# Designing an Antibody Fv Against a Putative Toxin Component

The target is a putative toxin-antitoxin system toxin component from an unclassified Alistipes species; the chain shown may be one domain of it.

Target: MREDLSQVLDQVRKVANETVPQGGRVFLFGSRARGDFRADSDWDFLVILQKDRIEKSDYDSVIYPLTLLGWKLGLDFVPVIYTENDWNNRKGTLFYHNVQTDSIKII

Starting template, an antibody Fv (H: heavy chain, L: light chain, each numbered sequentially): VH: EVQLVESGGGLVQPGGSLRLSCAASGFFLAPYPIHWVRQAPGKGLEWVAYILAKFDSKSYADSVKGRFTISADTSKNTAYLQMNSLRAEDTAVYYCARSNIVTRRGNEYWGQGTLVTVSS VL: DIQMTQSPSSLSASVGDRVTITCRASQSIRKYLAWYQQKPGKAPKLLIYSASSLQSGVPSRFSGSRSGTDFTLTISSLQPEDFATYYCQQDVNEFYTFGQGTKVEIK

The two are predicted to dock like this:
């Protein structure tokens, strides 16, 4: 189980390094990061980009490659994407707090 | 309207080669997995291969590895299946189909198939 | 590789009957099971995706269910146009695998 997590995250890190622009960050969060997952639990990824707005091309170049990796591995990857400003505007929400508490940094 | 049209089937001797085409219209094929699925006479469906042209991602069923090559020409919006070293058991109707890894709804769109007969 | 074992191989039923067809996966495929209908000389048609979700335009008499690795397609009241062969297919990963098929004949 721990070896499976490490193997998955190594592959995610490789894809993220190839596709996420410089200054971008990627985190695993949710039950997979906490360790309280079920076998069919999602793999929740947070992508934060250093830009003013998320554009359609960001989904094509960053989100889609992560989704493709999940499909190849037979796993449910659920990447969500924010700009740094949009993510900072989430401060004070339960979602923001839980990610800050539980996440694992990928890049 | 999304359409897929297969062509290139025919009669070929064992050991021979054929190239099938899957012409797509109504959508750009590059971001979608394009699959080949075959059906031998009176038999069930067998998945053969897929290509996701945007990322040059492809895989094959064990029964065809080393003999079949899937490819795409995005400028012609067409996928291809090059079949070499053909055997009698490759005799089938070959369908192409489109899926979507984001929605994961299986193969929503199918062509009408092209018949390949491998016979001495 | 994942094996999909479908049963029965054929069945005969009268118009109005409730018909069930089962499909068993050799390992977990989570919810990623599709059902197809194929009539003679035609391409397959998607009926059910994600084990239980009805494809647009498919009559509500068709339904799907899952229990672990066992999946069921149900036709609640068989109609004359339902004479066909039905296939299950796993799409949990990039290696799609079909069941052997179930031929449904109308008495």
């Amino acid at each position: 189980m721990r070896e499976d997590l490490s193997q998955v995250l190594d592959q995610v890190r490789k894809v993220a390094n190839e596709t996420v622009p410089q200054g971008g960050r990627v985190f695993l969060f949710g039950s997979r990061a906490r360790g309280d997952f079920r076998a069919d639990s999602d793999w929740d990824f947070l992508v934060i980009l250093q830009k003013d707005r998320i554009e359609k091309s960001d989904y094509d170049s960053v989100i889609y490659p992560l989704t493709l990796l999940g499909w190849k591995l037979g796993l449910d990857f659920v990447p969500v994407i924010y700009t740094e400003n949009d993510w900072n505007n989430r401060k004070g929400t339960l979602f923001y707090h839980n990610v800050q508490t539980d996440s694992i940094k990928i890049i | 309207e999304v359409q897929l049209v297969e062509s290139g089937g025919g009669l070929v001797q064992p050991g021979g080669s054929l190239r099938l085409s899957c012409a797509a219209s109504g959508f750009f094929l590059a971001p979608y997995p394009i699959h080949w699925v075959r059906q031998a006479p009176g038999k069930g469906l067998e998945w053969v291969a897929y290509i996701l042209a945007k990322f040059d991602s492809k895989s094959y069923a064990d029964s065809v590895k080393g003999r079949f090559t899937i490819s795409a020409d995005t400028s012609k919006n067409t996928a291809y299946l090059q079949m070499n070293s053909l055997r009698a058991e490759d005799t089938a109707v070959y369908y192409c189909a489109r899926s979507n890894i984001v929605t994961r709804r299986g193969n929503e769109y199918w062509g009408q198939g092209t018949l390949v007969t491998v016979s001495s | 590789d994942i094996q999909m074992t479908q049963s029965p191989s054929s069945l005969s039923a009268s118009v109005g009957d409730r018909v069930t067809i089962t499909c068993r996966a050799s390992q977990s495929i989570r919810k990623y099971l599709a059902w197809y209908q194929q009539k003679p000389g035609k391409a397959p048609k998607l009926l059910i995706y994600s084990a239980s979700s009805l494809q647009s335009g498919v009559p509500s008499r068709f339904s799907g269910s899952r229990s672990g690795t066992d999946f069921t397609l149900t036709i609640s009241s068989l109609q004359p146009e339902d004479f066909a062969t039905y296939y299950c297919q796993q799409d949990v990963n990039e290696f799609y695998t079909f069941g052997q098929g179930t031929k449904v004949e109308i008495k």

Every structure and every effect below is computed: the effects come from a structure prediction model's score for the interface, and no experiment has confirmed them.

## 1. H:I101V with L:Y32R

Problem: H:Ile101, in CDR-H3, packs against target Tyr64, Thr67, Leu68 and Trp71. L:Tyr32, in CDR-L1, hydrogen-bonds to target Asp76 and packs against it. What happens if the first becomes valine and the second arginine?

Solution: The pair is predicted to be strongly deleterious, and the template stays as it is. The model no longer places the binder with confidence, so there are no new contacts to read. Valine offers less greasy surface than isoleucine, which may matter here, but the two substitutions cannot be separated.

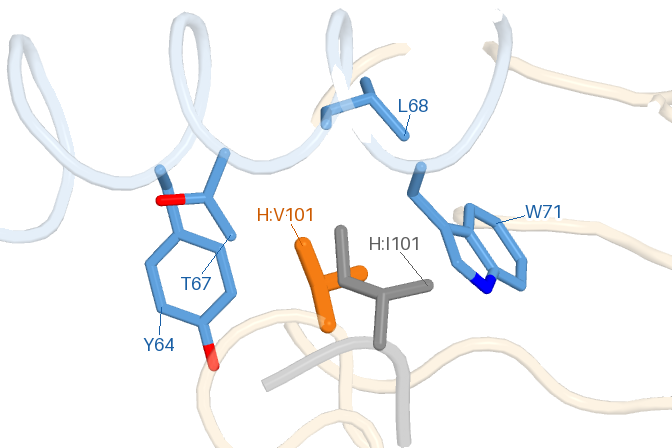
H:I101V beside target Tyr64, Thr67, Leu68 and Trp71, with the old side chain gray, the new one orange and the target blue. Only one of the repeated predictions is pictured each time, with dashes for its possible hydrogen bonds; the description keeps to bonds found in a majority of the models.

## 2. L:R30Y with L:N93H

Problem: L:Arg30, in CDR-L1, packs on target Asp40 and Leu75, hydrogen-bonds to the backbone of Gly74 and forms a salt bridge with Asp76. L:Asn93, in CDR-L3, makes only slight contact with Trp71, Lys72 and Gly74. Can tyrosine and histidine take their places?

Solution: Computed binding goes down sharply, and the template is kept. Again no reliable placement emerges. Tyrosine has no positive charge to offer Asp76, a likely part of the loss, though the histidine may contribute too.

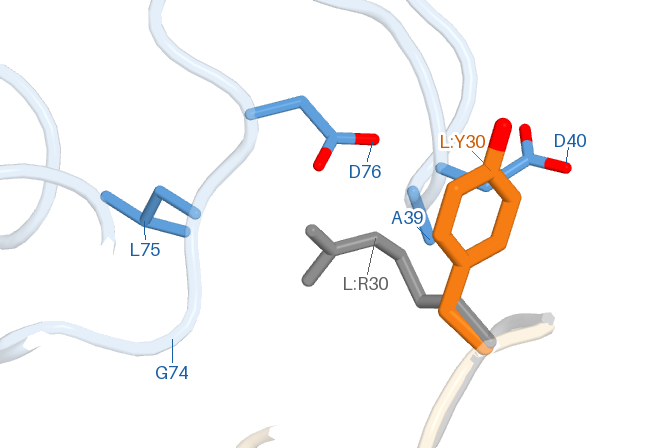
L:R30Y laid onto the earlier design's pose, near target Ala39, Asp40, Gly74, Leu75 and Asp76.

## 3. L:E94D with L:Y96D

Problem: Two CDR-L3 residues change to aspartate. L:Glu94 packs on target Trp71 and Lys72, and L:Tyr96 packs on Trp71. Does the interface accept a shorter acid at one position and a new acid at the other?

Solution: No gain appears: the double substitution is predicted to be deleterious, and the template stands. L:Asp94 still reaches Trp71 and Lys72, while L:Asp96 has no lasting contact with the target. Swapping an aromatic ring for a small charged group probably suits Trp71 poorly, but this design alone cannot assign the blame.

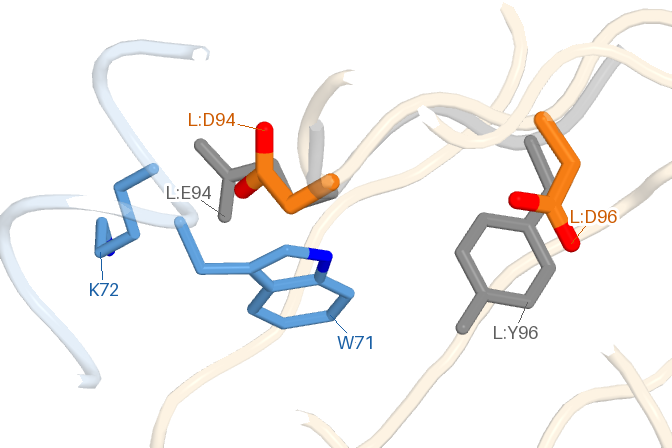
L:E94D and L:Y96D beside target Trp71 and Lys72.

## 4. H:L52F with L:D91E

Problem: H:Leu52, in CDR-H2, packs on target Leu68. L:Asp91, in CDR-L3, only grazes Trp71. What follows from a larger, aromatic side chain at the first and a longer acid at the second?

Solution: The model expects a large loss, so the template does not change. It finds no dependable pose for the altered binder. Both new side chains are bigger than the old ones, and crowding is a possible cause, but nothing here shows which substitution matters.

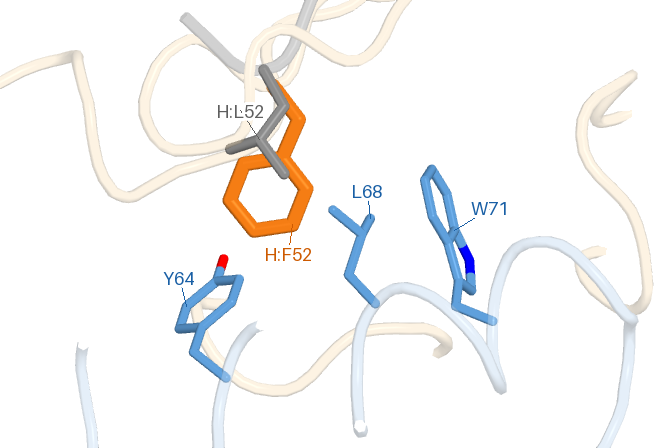
H:L52F laid onto the earlier design's pose, near target Tyr64, Leu68 and Trp71.

## 5. L:R30A

Problem: L:Arg30 changes by itself this time. In the template it packs on target Asp40 and Leu75, bonds to the backbone of Gly74 and pairs its charge with Asp76. How much of this can be stripped away by cutting the side chain back to alanine?

Solution: L:R30A is predicted to be strongly deleterious, and the template is retained. Confidence in the binding pose disappears. Alanine has neither the charge nor the length of arginine, so losing the partner of Asp76 is a reasonable explanation.

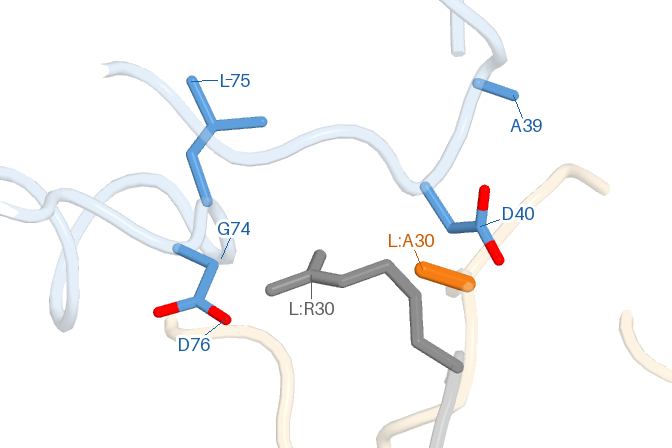
L:R30A near target Ala39, Asp40, Gly74, Leu75 and Asp76.

## 6. H:F55Y

Problem: H:Phe55, in CDR-H2, packs on target Tyr64, Pro65 and Leu68. Tyrosine keeps the aromatic ring and adds a hydroxyl. Is that one polar group useful here?

Solution: Computed binding goes up, and H:F55Y is carried into the template. H:Tyr55 still packs on Tyr64, Pro65 and Leu68, and its side chain now also hydrogen-bonds to the backbone of target Asp60. The likely benefit is a polar contact gained without giving up the hydrophobic ones.

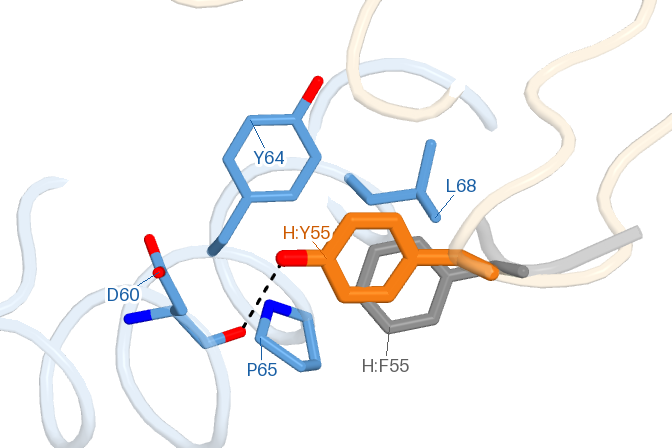
H:F55Y beside target Asp60, Tyr64, Pro65 and Leu68.

## 7. L:R30A on the updated template

Problem: With H:Tyr55 in place, L:Arg30 is modelled packing on target Asp40 and Asp76, with the salt bridge to Asp76 intact. Does the new template tolerate alanine here?

Solution: The substitution is again predicted to be strongly deleterious, and the template remains the one with H:Tyr55. The predicted pose is lost once more. The same inference fits: alanine cannot answer the negative charge of Asp76.

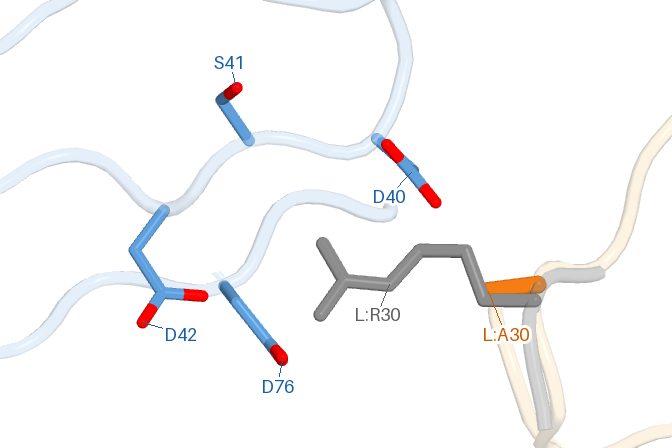
L:R30A laid onto the earlier design's pose, near target Asp40, Ser41, Asp42 and Asp76.

## 8. L:Y96D

Problem: L:Tyr96 packs on target Trp71. Here aspartate replaces it with no other change, on the template carrying H:Tyr55. What does the acid do when it is tested alone?

Solution: Computed binding goes down, and the template is unchanged. L:Asp96 keeps no steady hold on the target, although H:Pro33 now packs on Trp71. That new contact evidently does not make up the difference, perhaps because a charged side chain is a poor neighbor for a large aromatic one.

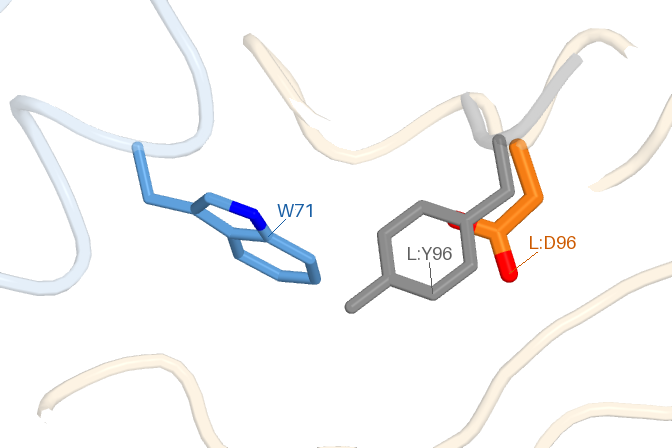
L:Y96D beside target Trp71.

## 9. L:Q55H with L:F95H

Problem: Neither L:Gln55, in CDR-L2, nor L:Phe95, in CDR-L3, has a stable contact with the target. Are such positions free to become histidine?

Solution: Not as a pair: the design is predicted to be strongly deleterious, and the template is kept. The model cannot settle on a trustworthy pose. Contacts with the target do not explain this result, and the two substitutions are not tested apart.

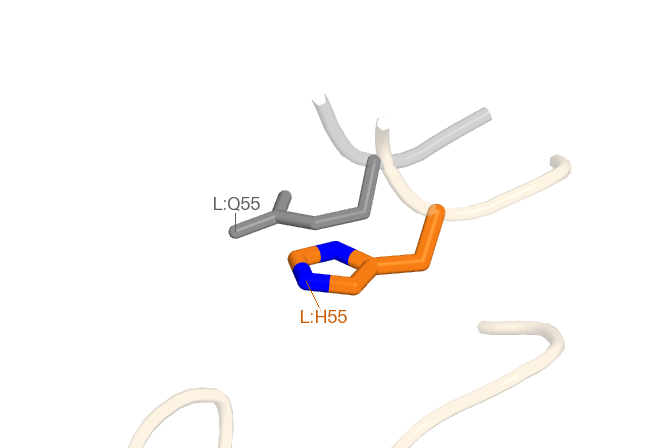
L:Q55H, with no target residue close enough to be drawn.

## 10. H:P31S with L:Y96I

Problem: H:Pro31, in CDR-H1, makes a hydrogen bond to target Tyr64 through its own backbone. L:Tyr96 packs on Trp71. What if the proline becomes serine while the tyrosine becomes isoleucine, which is hydrophobic but not aromatic?

Solution: The pair is predicted to be highly beneficial, and both substitutions enter the template. Direct contacts actually thin out: H:Ser31 has no steady contact, L:Ile96 only brushes Trp71, and H:Arg104 gives up a hydrogen bond to the backbone of Leu75. In return, the backbone of L:Asp91 bonds to Trp71. This one gain hardly accounts for so large an effect, and the credit cannot be divided.

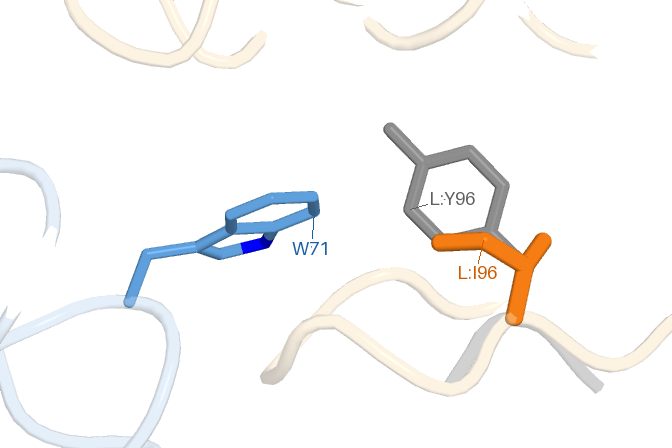
L:Y96I beside target Trp71.

## 11. H:V102Y

Problem: In the template that now holds H:Tyr55, H:Ser31 and L:Ile96, H:Val102 of CDR-H3 packs on target Tyr64. Would a large aromatic side chain cover more of the surface?

Solution: H:V102Y is predicted to be deleterious, so valine stays. H:Tyr102 lies near Ile63, Tyr64 and Thr67 but touches each only lightly, and H:Tyr55 no longer packs on Asp60. The bulk of tyrosine may be too much for this spot.

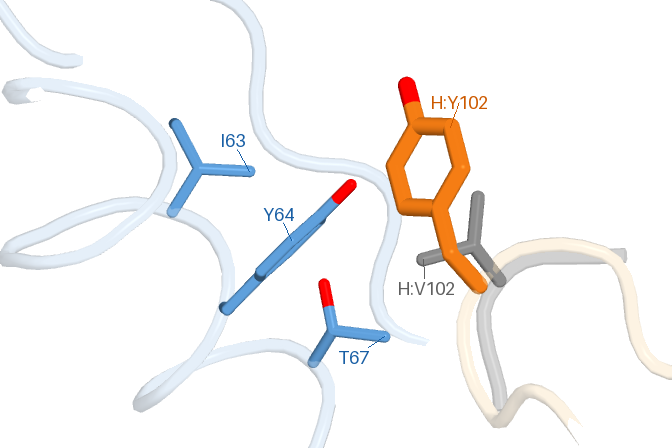
H:V102Y beside target Ile63, Tyr64 and Thr67.

## 12. L:E94L

Problem: L:Glu94 packs on target Trp71 and Lys72. Leucine is similar in size but uncharged. Is the acid needed, or only its bulk?

Solution: Computed binding falls steeply, and the template keeps its glutamate. No confident arrangement of the complex survives. Leucine could still meet Trp71, but it has no negative charge to set beside Lys72, which is probably a cost.

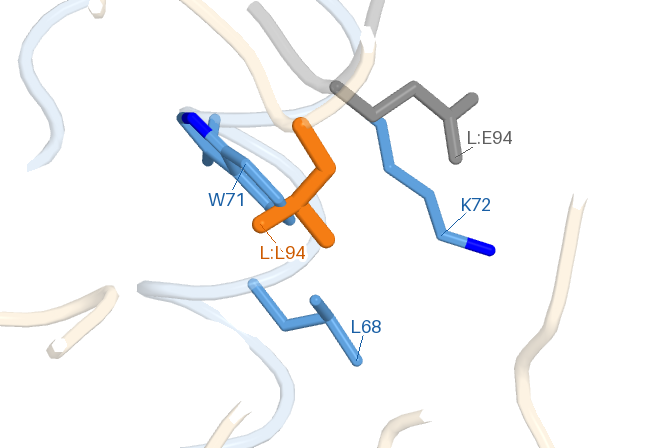
L:E94L laid onto the earlier design's pose, near target Leu68, Trp71 and Lys72.

## 13. H:V102I

Problem: H:Val102 packs on target Tyr64. Isoleucine enlarges it only slightly and keeps it aliphatic. Does this gentler step change anything?

Solution: The substitution is predicted to be neutral, and the template is left alone. H:Ile102 packs on Tyr64 and also reaches Thr67. The added contact brings no clear advantage, which suggests that modest hydrophobic bulk is accepted here without being rewarded.

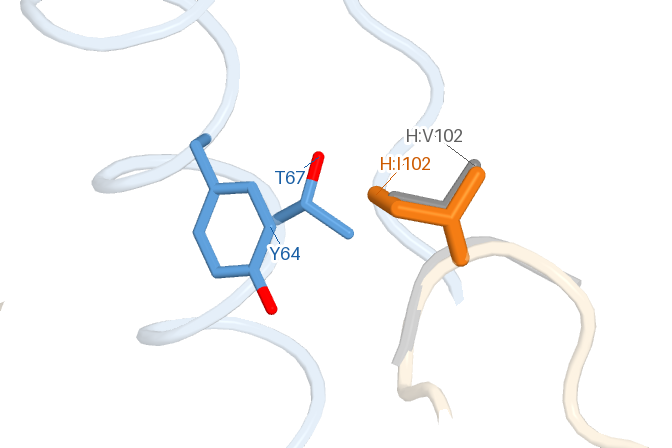
H:V102I beside target Tyr64 and Thr67.

## 14. H:S57R

Problem: H:Ser57, in CDR-H2, hydrogen-bonds to target Lys72. What happens when this small polar residue becomes a long, positively charged arginine?

Solution: H:S57R is predicted to be strongly deleterious, and serine remains in the template. H:Arg57 packs on Leu68, but its charge sits close to the like charge of Lys72. Repulsion between the two is the likely problem.

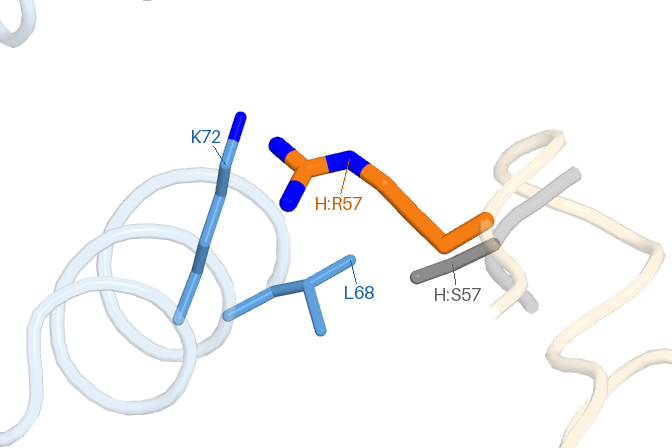
H:S57R beside target Leu68 and Lys72.

## 15. H:S57D with L:D91Y

Problem: H:Ser57 bonds to target Lys72, and the backbone of L:Asp91 bonds to Trp71. If lysine dislikes a positive neighbor, does a negative one at H:57 help, with tyrosine introduced at L:91?

Solution: Computed binding goes down, and the template is not replaced. H:Asp57 does form a salt bridge with Lys72 and packs on it and Leu68; H:Tyr50 and L:Glu94 also engage Lys72. Yet L:Tyr91 only skims Trp71, the backbone bond from L:Asn93 to Trp71 is gone, and H:Tyr55 stops packing on Asp60. These losses may outweigh the new charge pairing, though the two substitutions remain entangled.

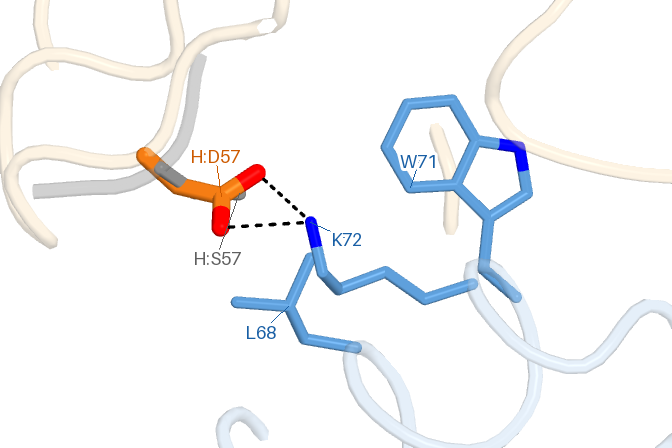
H:S57D beside target Leu68, Trp71 and Lys72.

## 16. L:V92F

Problem: L:Val92, in CDR-L3, has only light contact with target Trp71 and Gly74. Can a larger aromatic side chain make better use of the position?

Solution: The substitution is predicted to be strongly deleterious, and the template keeps valine. L:Phe92 packs on Gly74, but L:Arg30 loses its hydrogen bond to the Gly74 backbone while gaining a salt bridge with Asp42, and H:Tyr55 no longer packs on Asp60. The extra size probably disturbs contacts nearby.

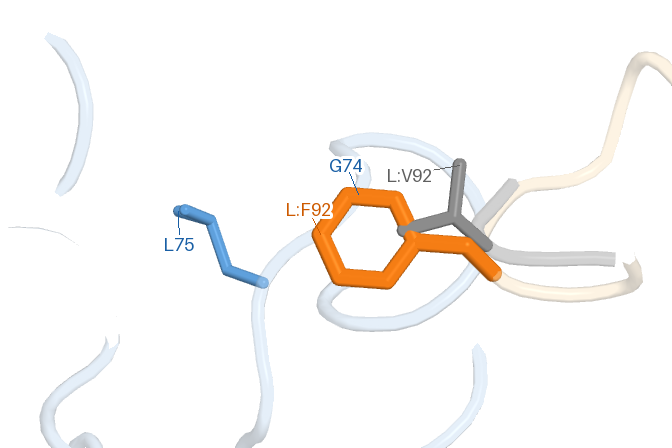
L:V92F beside target Gly74 and Leu75.

## 17. H:P33V with H:S57T

Problem: H:Pro33, in CDR-H1, has no steady contact with the target, while H:Ser57 hydrogen-bonds to Lys72. Do valine and threonine, each a mild change, improve the fit?

Solution: The pair is predicted to be deleterious, and the template holds. On paper the contacts look richer: H:Thr57 keeps the bond to Lys72 and packs on it and Leu68, H:Val33 lightly meets Trp71, and L:Ile96 packs on Trp71. The listed contacts therefore do not explain the drop, nor do they show which substitution causes it.

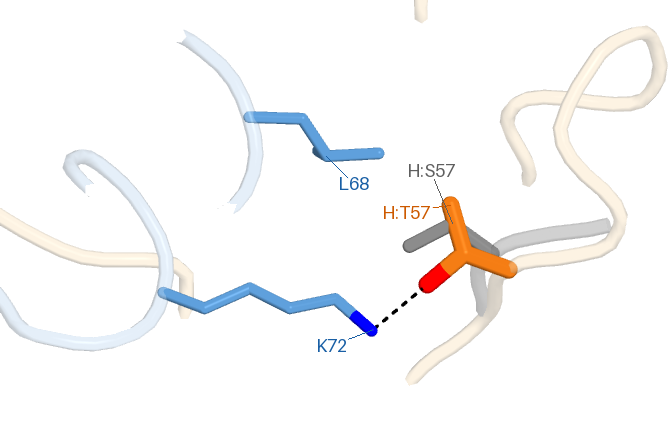
H:S57T beside target Leu68 and Lys72.

## 18. H:Y55F

Problem: H:Tyr55 packs on target Asp60, Tyr64, Pro65 and Leu68, and its side chain hydrogen-bonds to the Asp60 backbone. Does the current template still depend on the hydroxyl that phenylalanine lacks?

Solution: Computed binding goes down, and tyrosine stays. H:Phe55 still packs on Tyr64, Pro65 and Leu68 but loses both contacts with Asp60. A new hydrogen bond from the backbone of H:Ser31 to Tyr64 does not compensate. The hydroxyl seems to earn its place.

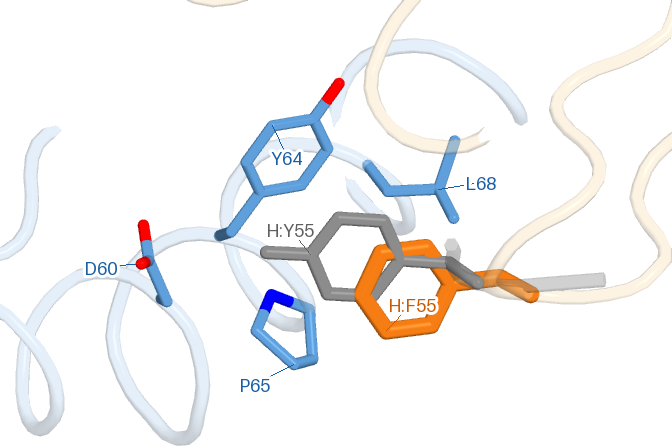
H:Y55F beside target Asp60, Tyr64, Pro65 and Leu68.

## The best design

The best design is the template formed in design 10, carrying H:P31S, H:F55Y and L:Y96I. Its computed binding is far above that of the starting template.

Final design: VH: EVQLVESGGGLVQPGGSLRLSCAASGFFLASYPIHWVRQAPGKGLEWVAYILAKYDSKSYADSVKGRFTISADTSKNTAYLQMNSLRAEDTAVYYCARSNIVTRRGNEYWGQGTLVTVSS VL: DIQMTQSPSSLSASVGDRVTITCRASQSIRKYLAWYQQKPGKAPKLLIYSASSLQSGVPSRFSGSRSGTDFTLTISSLQPEDFATYYCQQDVNEFITFGQGTKVEIK

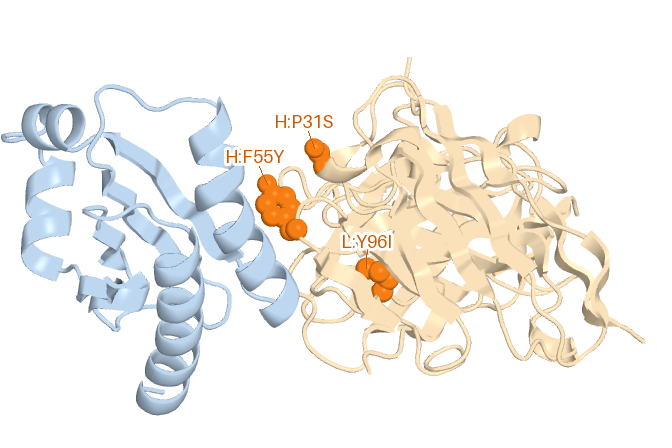
The whole final complex, with the target pale blue, the binder pale orange and the side chains that differ from the start shown as orange spheres.

## What this target wants from a binder

The predictions favor a binder that joins a hydrophobic center to well-placed charges. At H:55, an aromatic ring with a hydroxyl is preferred: tyrosine beats phenylalanine in both templates tested, covering Tyr64, Pro65 and Leu68 while reaching Asp60. At L:30, keep arginine opposite Asp76; alanine fails twice, and tyrosine fails within a pair.

Around Lys72, the advice is to keep glutamate at L:94 and serine at H:57. Leucine at L:94 does badly alone, and arginine at H:57 brings like charges together. Aspartate and threonine at H:57 also lose, but only alongside other substitutions, so their own effects are uncertain.

Near Trp71, avoid aspartate at L:96. Isoleucine there belongs to the most favorable pair, but its share of the gain, like that of H:Ser31, is unknown. Modest aliphatic side chains suit H:102, where isoleucine matches valine and tyrosine does worse, and L:92 should not grow to phenylalanine.

H:Ile101, H:Leu52 and L:Tyr32 also line the interface, but they change only in losing pairs, so keeping them is caution more than proof. H:Tyr50, on Trp71, H:Lys54, paired with Asp60, and H:Arg104, paired with Asp76, are never varied. Finally, a residue without target contacts is not automatically free to change, as the histidine pair at L:55 and L:95 suggests.